# Fitting a nanobody to a PqqD family protein

The surface this nanobody covers is made of a short strand, an adjoining loop and several helices, with hydrophobic side chains lying among charged ones. It belongs to the target, a PqqD family protein from Acidobacteriaceae.

Target sequence: MLTITPNLRSVVDHDGAVILDIPNNAMTTLNSTGAYVWERLERGMTLTAIVAELASETGTDEAVVAKDVDAFMEELKSKQLLAAF

Starting nanobody: QVQLQESGGGLVQAGGSLKLSCTASGLTFSSYTMGWFRQIARKKREFVASISSSGGSTNYLDSVKGRFIISRDDAKNTLYLQMNSLKPEDTAVYYCAAVRLGFGHNSPSNYDYWGQGTQVTVSS

All structures and outcomes here come from computation rather than measurement, so real binding may differ. Residues are numbered sequentially along each chain, not by an antibody scheme. Substitutions are in the binder's recognition loops (CDRs), and each variant is compared with the parent sequence, the best design so far.

## L101->N

What happens when a CDR3 leucine becomes a polar asparagine?

Prediction: The variant scores about level with the parent sequence, which is kept. L101 forms backbone hydrogen bonds with target T29 and N31 and rests against L30 and K79. Asparagine loses the K79 contact but adds a bond to the T29 backbone, which may compensate.

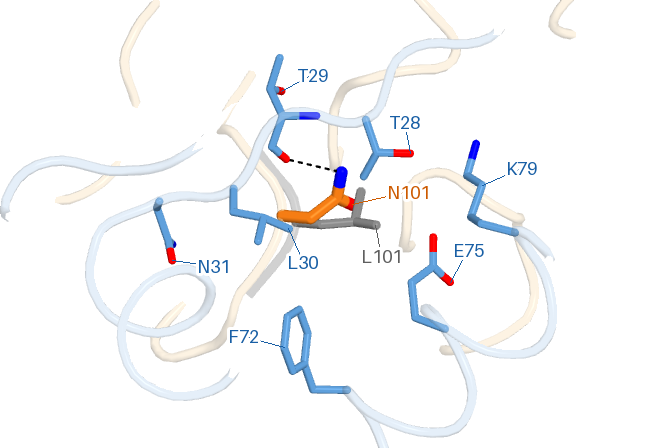
L101->N, with the old side chain in gray, the new one in orange and target residues, including T29, L30 and K79, in blue. The close-ups each come from a single predicted structure, whose polar contacts are dashed; some don't hold up in repeat predictions, and the text doesn't count them.

## G102->N + F103->L

How does CDR3 fare with asparagine for glycine and leucine for phenylalanine?

Prediction: The pair is predicted to impair binding. G102 grazes target N31, T33, G34 and F72, while F103 lies against T33, V37, L54, D68 and F72. The variant cannot be placed reliably, and neither substitution can be blamed alone.

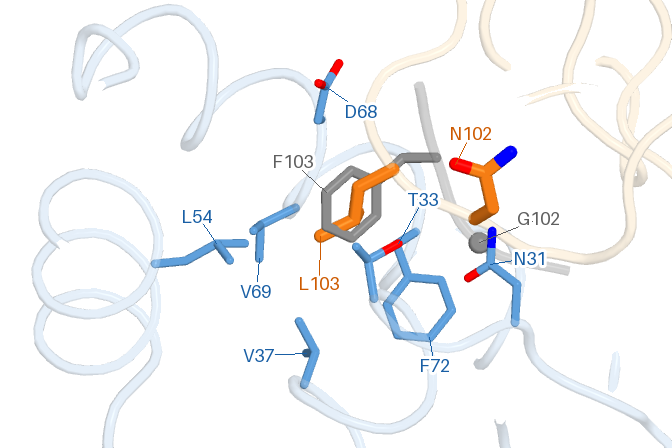
G102->N + F103->L with target N31, T33, V37 and F72.

## G102->Y

What if only the glycine changes, this time to tyrosine?

Prediction: This scores below the parent sequence. Glycine's light contacts around target G34 and F72 give way to an uncertain binding arrangement. The position may lack room for a side chain, or need glycine's backbone flexibility.

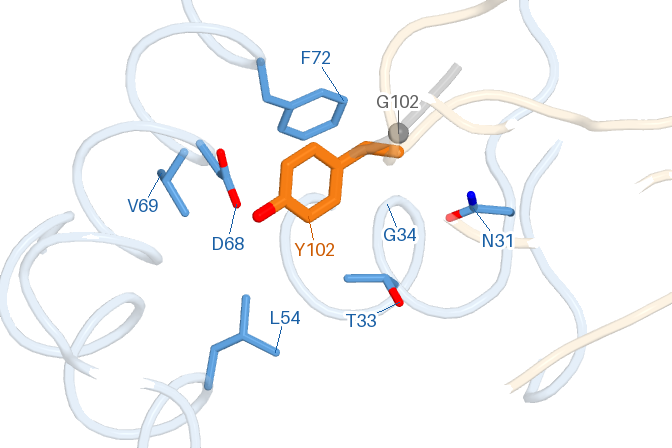
G102->Y with target N31, T33, G34 and F72.

## L101->E

Does a negative charge suit binder position 101?

Prediction: Glutamate is predicted to be harmful. No dependable complex emerges. Although target K79 offers an opposite charge, leucine also touches hydrophobic L30, where burying a carboxylate is probably costly.

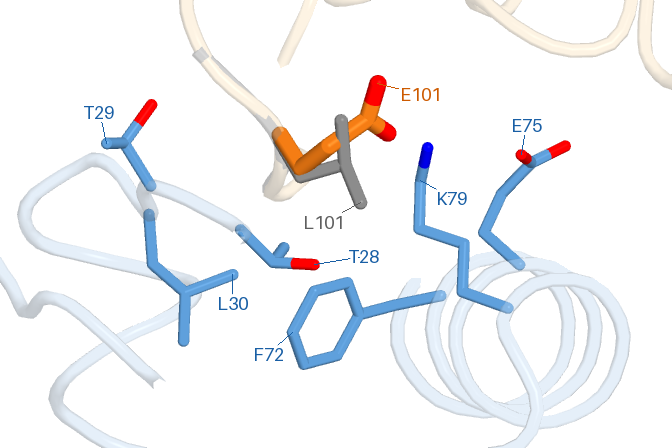
L101->E with target L30, E75 and K79.

## S31->Q

What does a longer polar side chain do in CDR1?

Prediction: It is predicted to improve binding, and this variant becomes the parent sequence. Serine only brushes target K79, and glutamine brushes both K79 and M27. Such faint contacts do not explain the gain.

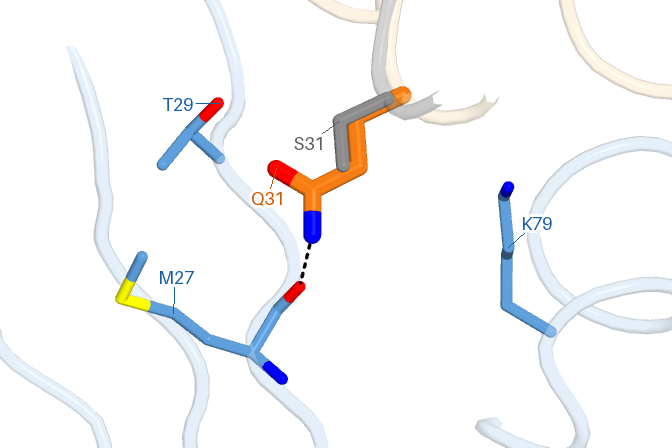
S31->Q with target M27, T29 and K79.

## R100->G + L101->G

What follows when two neighboring CDR3 residues become glycine?

Prediction: The variant scores below the parent sequence. R100 lies along target T29, L30 and N31, and L101 pairs its backbone with T29 and N31. With glycines, the binder's placement is uncertain, perhaps because packing is lost and the loop loosens.

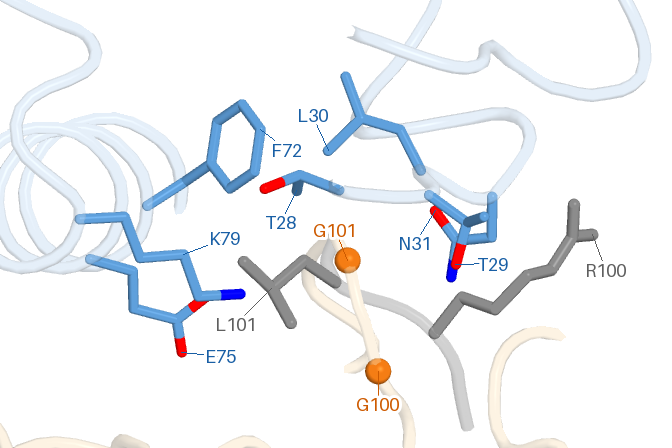
R100->G + L101->G with target T29, L30, N31 and K79.

## R100->Y

Can tyrosine stand in for this arginine?

Prediction: The substitution is predicted to impair binding. The ring still touches target T29 and L30, but arginine's packing against N31 and its hydrogen bonds to the D15 and L30 backbones disappear. Binder S30 and S53 also lose backbone bonds, so the cost may extend beyond this position.

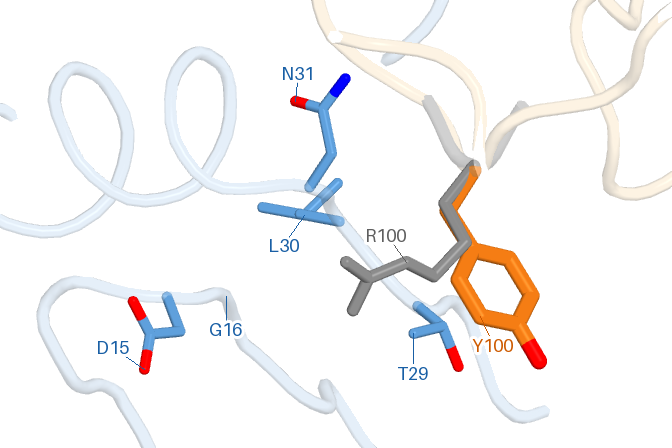
R100->Y with target D15, T29, L30 and N31.

## S54->P

How does CDR2 respond to a proline?

Prediction: Proline is predicted to be harmful. Binder S54 hydrogen-bonds to target E75 through both backbone and side chain. Proline has neither an amide hydrogen nor a hydroxyl, which may be why the variant finds no convincing placement.

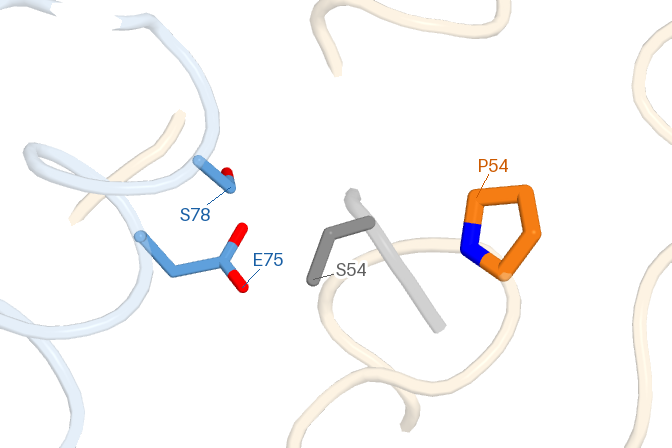
S54->P laid onto the earlier design's pose, with target E75 and S78.

## S53->D

What about aspartate at the neighboring serine?

Prediction: It scores below the parent sequence. Binder S53 hydrogen-bonds to target E75. Aspartate gains a salt bridge with target K79 but gives up that bonding and puts a negative charge beside E75, apparently a poor trade.

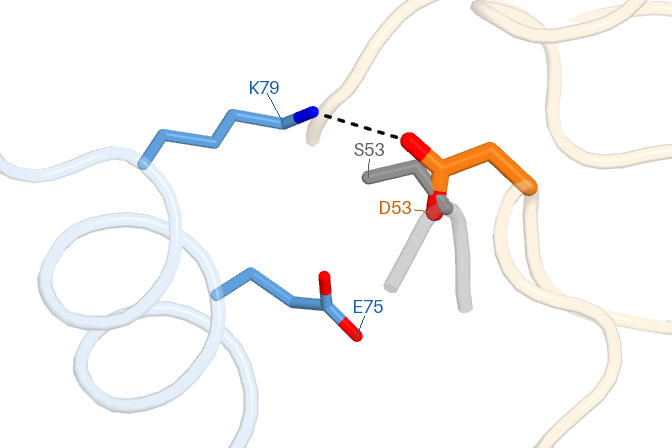
S53->D with target E75 and K79.

## R100->F + F103->L

What if CDR3 takes phenylalanine at 100 and leucine at 103?

Prediction: The pair is predicted to improve binding greatly, and both substitutions enter the parent sequence. F100 lacks arginine's side-chain hydrogen bonds but still lies along target T29, L30 and N31. L103 keeps the old ring's contacts with target T33, V37, D68, V69 and F72, losing L54.

Elsewhere, some contacts go, while binder Q31 gains a bond to the target T29 backbone, S53 bonds to K79, and L101 reaches F72. The whole interface may settle better, but neither substitution can take sole credit.

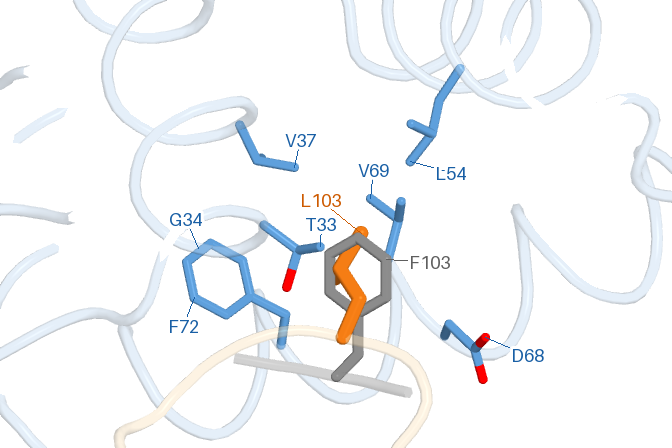
F103->L with target T33, V37, V69 and F72.

## L101->F

Does an aromatic ring suit binder position 101?

Prediction: This variant scores far below the parent sequence. Leucine sits among target L30, F72, E75 and K79, and phenylalanine keeps these neighbors while adding T28 and L76. The contacts do not explain the drop, though crowding is possible.

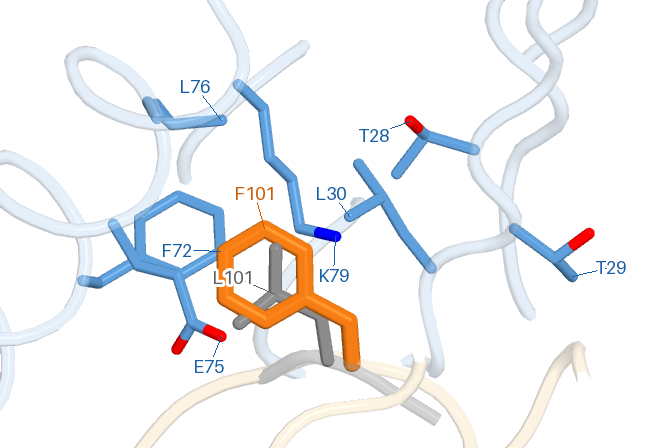
L101->F with target T28, L30, F72 and L76.

## Q31->R + G102->D

What comes of a positive charge in CDR1 and a negative one in CDR3?

Prediction: Together they are predicted to impair binding severely. The binder sits differently, with R31 against target T58, whereas Q31 bonds to the M27 and T29 backbones. D102 presses and bonds against target N31, which glycine only skims. Either substitution could drive the shift.

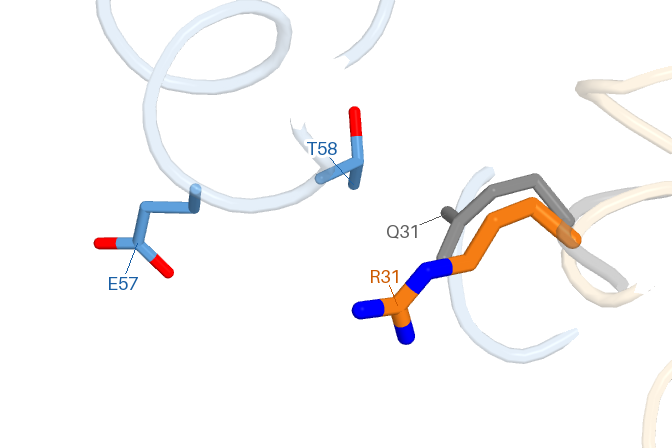
Q31->R with target E57 and T58, the old binder laid onto the new pose.

## G104->F

How does phenylalanine fare in place of another CDR3 glycine?

Prediction: It is predicted to be helpful and joins the parent sequence. Glycine hardly reaches target D68. Phenylalanine covers target T33, L54, V65 and D68, and its backbone bonds to D68. Burying more of this partly hydrophobic patch probably accounts for the gain.

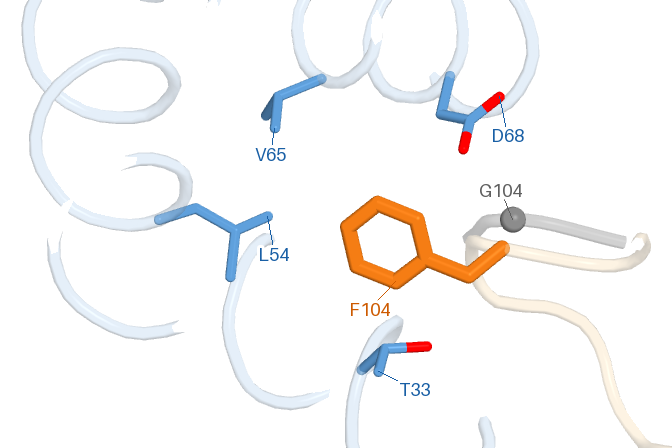
G104->F with target T33, L54, V65 and D68.

## S52->H

Can histidine take over from a CDR2 serine?

Prediction: The substitution is predicted to be very harmful. Binder S52 nestles against target E75 and hydrogen-bonds to it, while the variant has no trustworthy bound structure. The ring may be too bulky to reproduce serine's close approach.

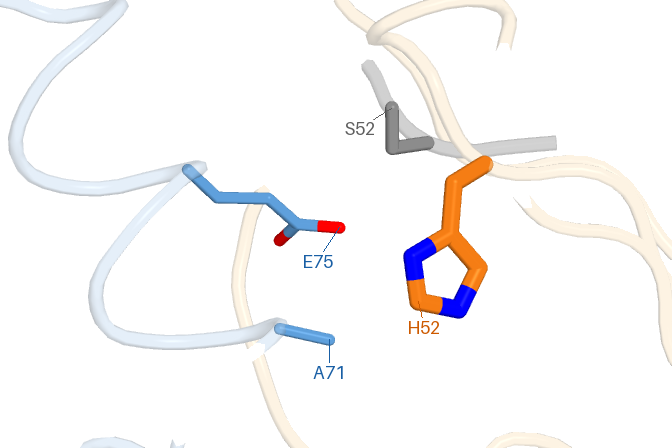
S52->H with target A71 and E75.

## F100->Y

Does adding a hydroxyl to the ring at binder position 100 matter?

Prediction: It is predicted to be harmless but no better, so F100 stays. Both rings lie along target T29, L30 and N31, with the same backbone bond to N31. Tyrosine scores below arginine in the earlier background, so its effect may depend on the surrounding loop.

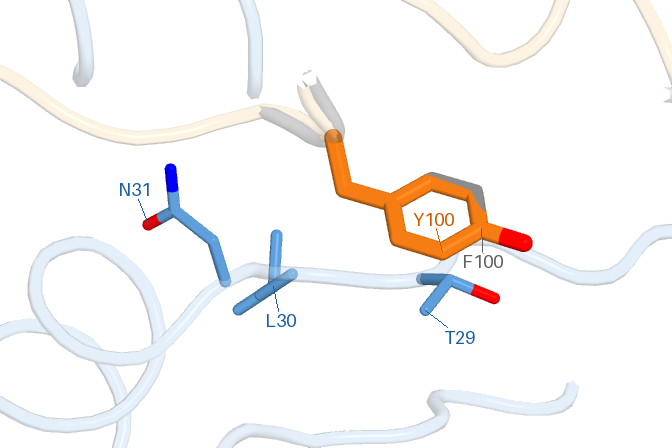
F100->Y with target T29, L30 and N31.

## G56->Y

What does tyrosine do in place of a CDR2 glycine?

Prediction: Predicted binding is essentially unchanged, and the parent sequence stands. Both residues make only glancing contact with target E75, which suggests a position at the rim of the interface.

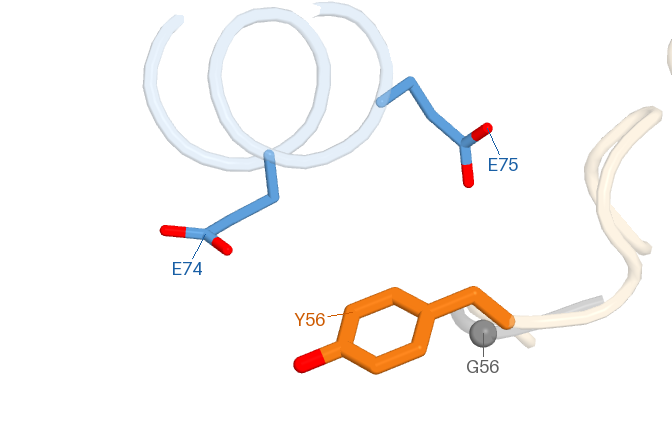
G56->Y with target E74 and E75.

## L101->Q

How does glutamine compare with leucine at binder position 101?

Prediction: The variant scores below the parent sequence. Glutamine keeps the backbone bond to target N31 and the contacts with L30, F72 and E75, but loses K79. Since asparagine is tolerated in the starting design, polarity alone is an unlikely cause, and length or the altered loop may matter.

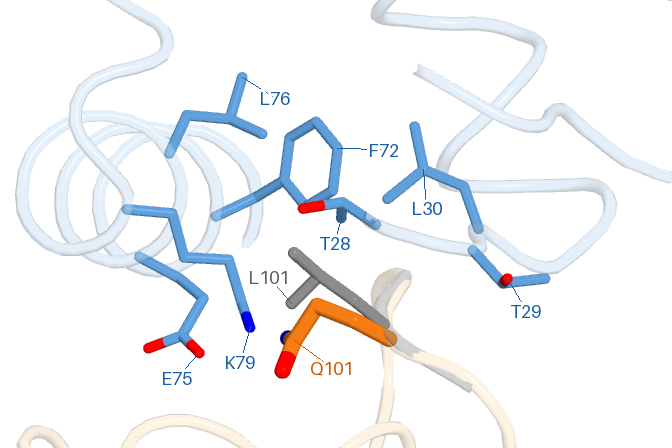
L101->Q with target L30, F72, E75 and K79.

## S31->Q + R100->F + F103->L + G104->F

The best design carries these four substitutions and scores far above the starting nanobody, with a confidently predicted interface.

Final sequence: QVQLQESGGGLVQAGGSLKLSCTASGLTFSQYTMGWFRQIARKKREFVASISSSGGSTNYLDSVKGRFIISRDDAKNTLYLQMNSLKPEDTAVYYCAAVFLGLFHNSPSNYDYWGQGTQVTVSS

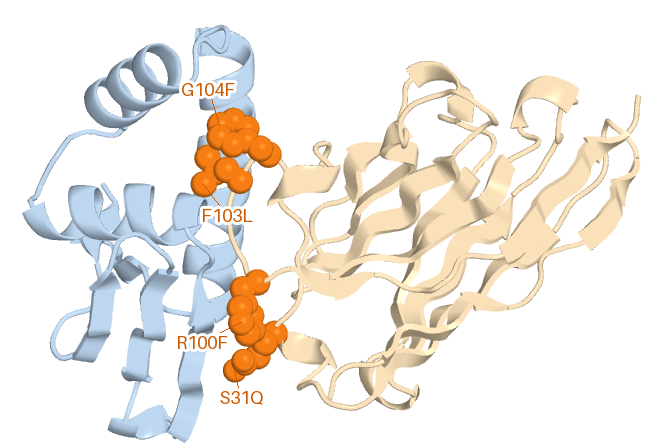
The final complex, with the target in pale blue, the binder in pale orange and the side chains that differ from the start as orange spheres.

## What this target wants from a binder

The predictions favor a CDR3 that hydrogen-bonds through its backbone to target N31, T33 and D68 while laying hydrophobic side chains over the strand and helices. In the later designs, phenylalanine or tyrosine suits binder position 100, along target T29 to N31. Leucine fits at 101, between target L30, F72 and K79, and position 102 is best left as glycine. Binder L103, introduced together with F100, meets target V37, V69 and F72, and F104 extends the coverage to target L54 and V65.

On the polar side, the predictions favor small hydrogen-bonding serines at binder positions 52 to 54, facing target E75 and K79, and glutamine at 31, reaching the target M27 backbone. They disfavor histidine at binder position 52, aspartate at 53 and proline at 54, as well as phenylalanine, glutamate or glutamine at 101 and a pair of glycines at 100 and 101.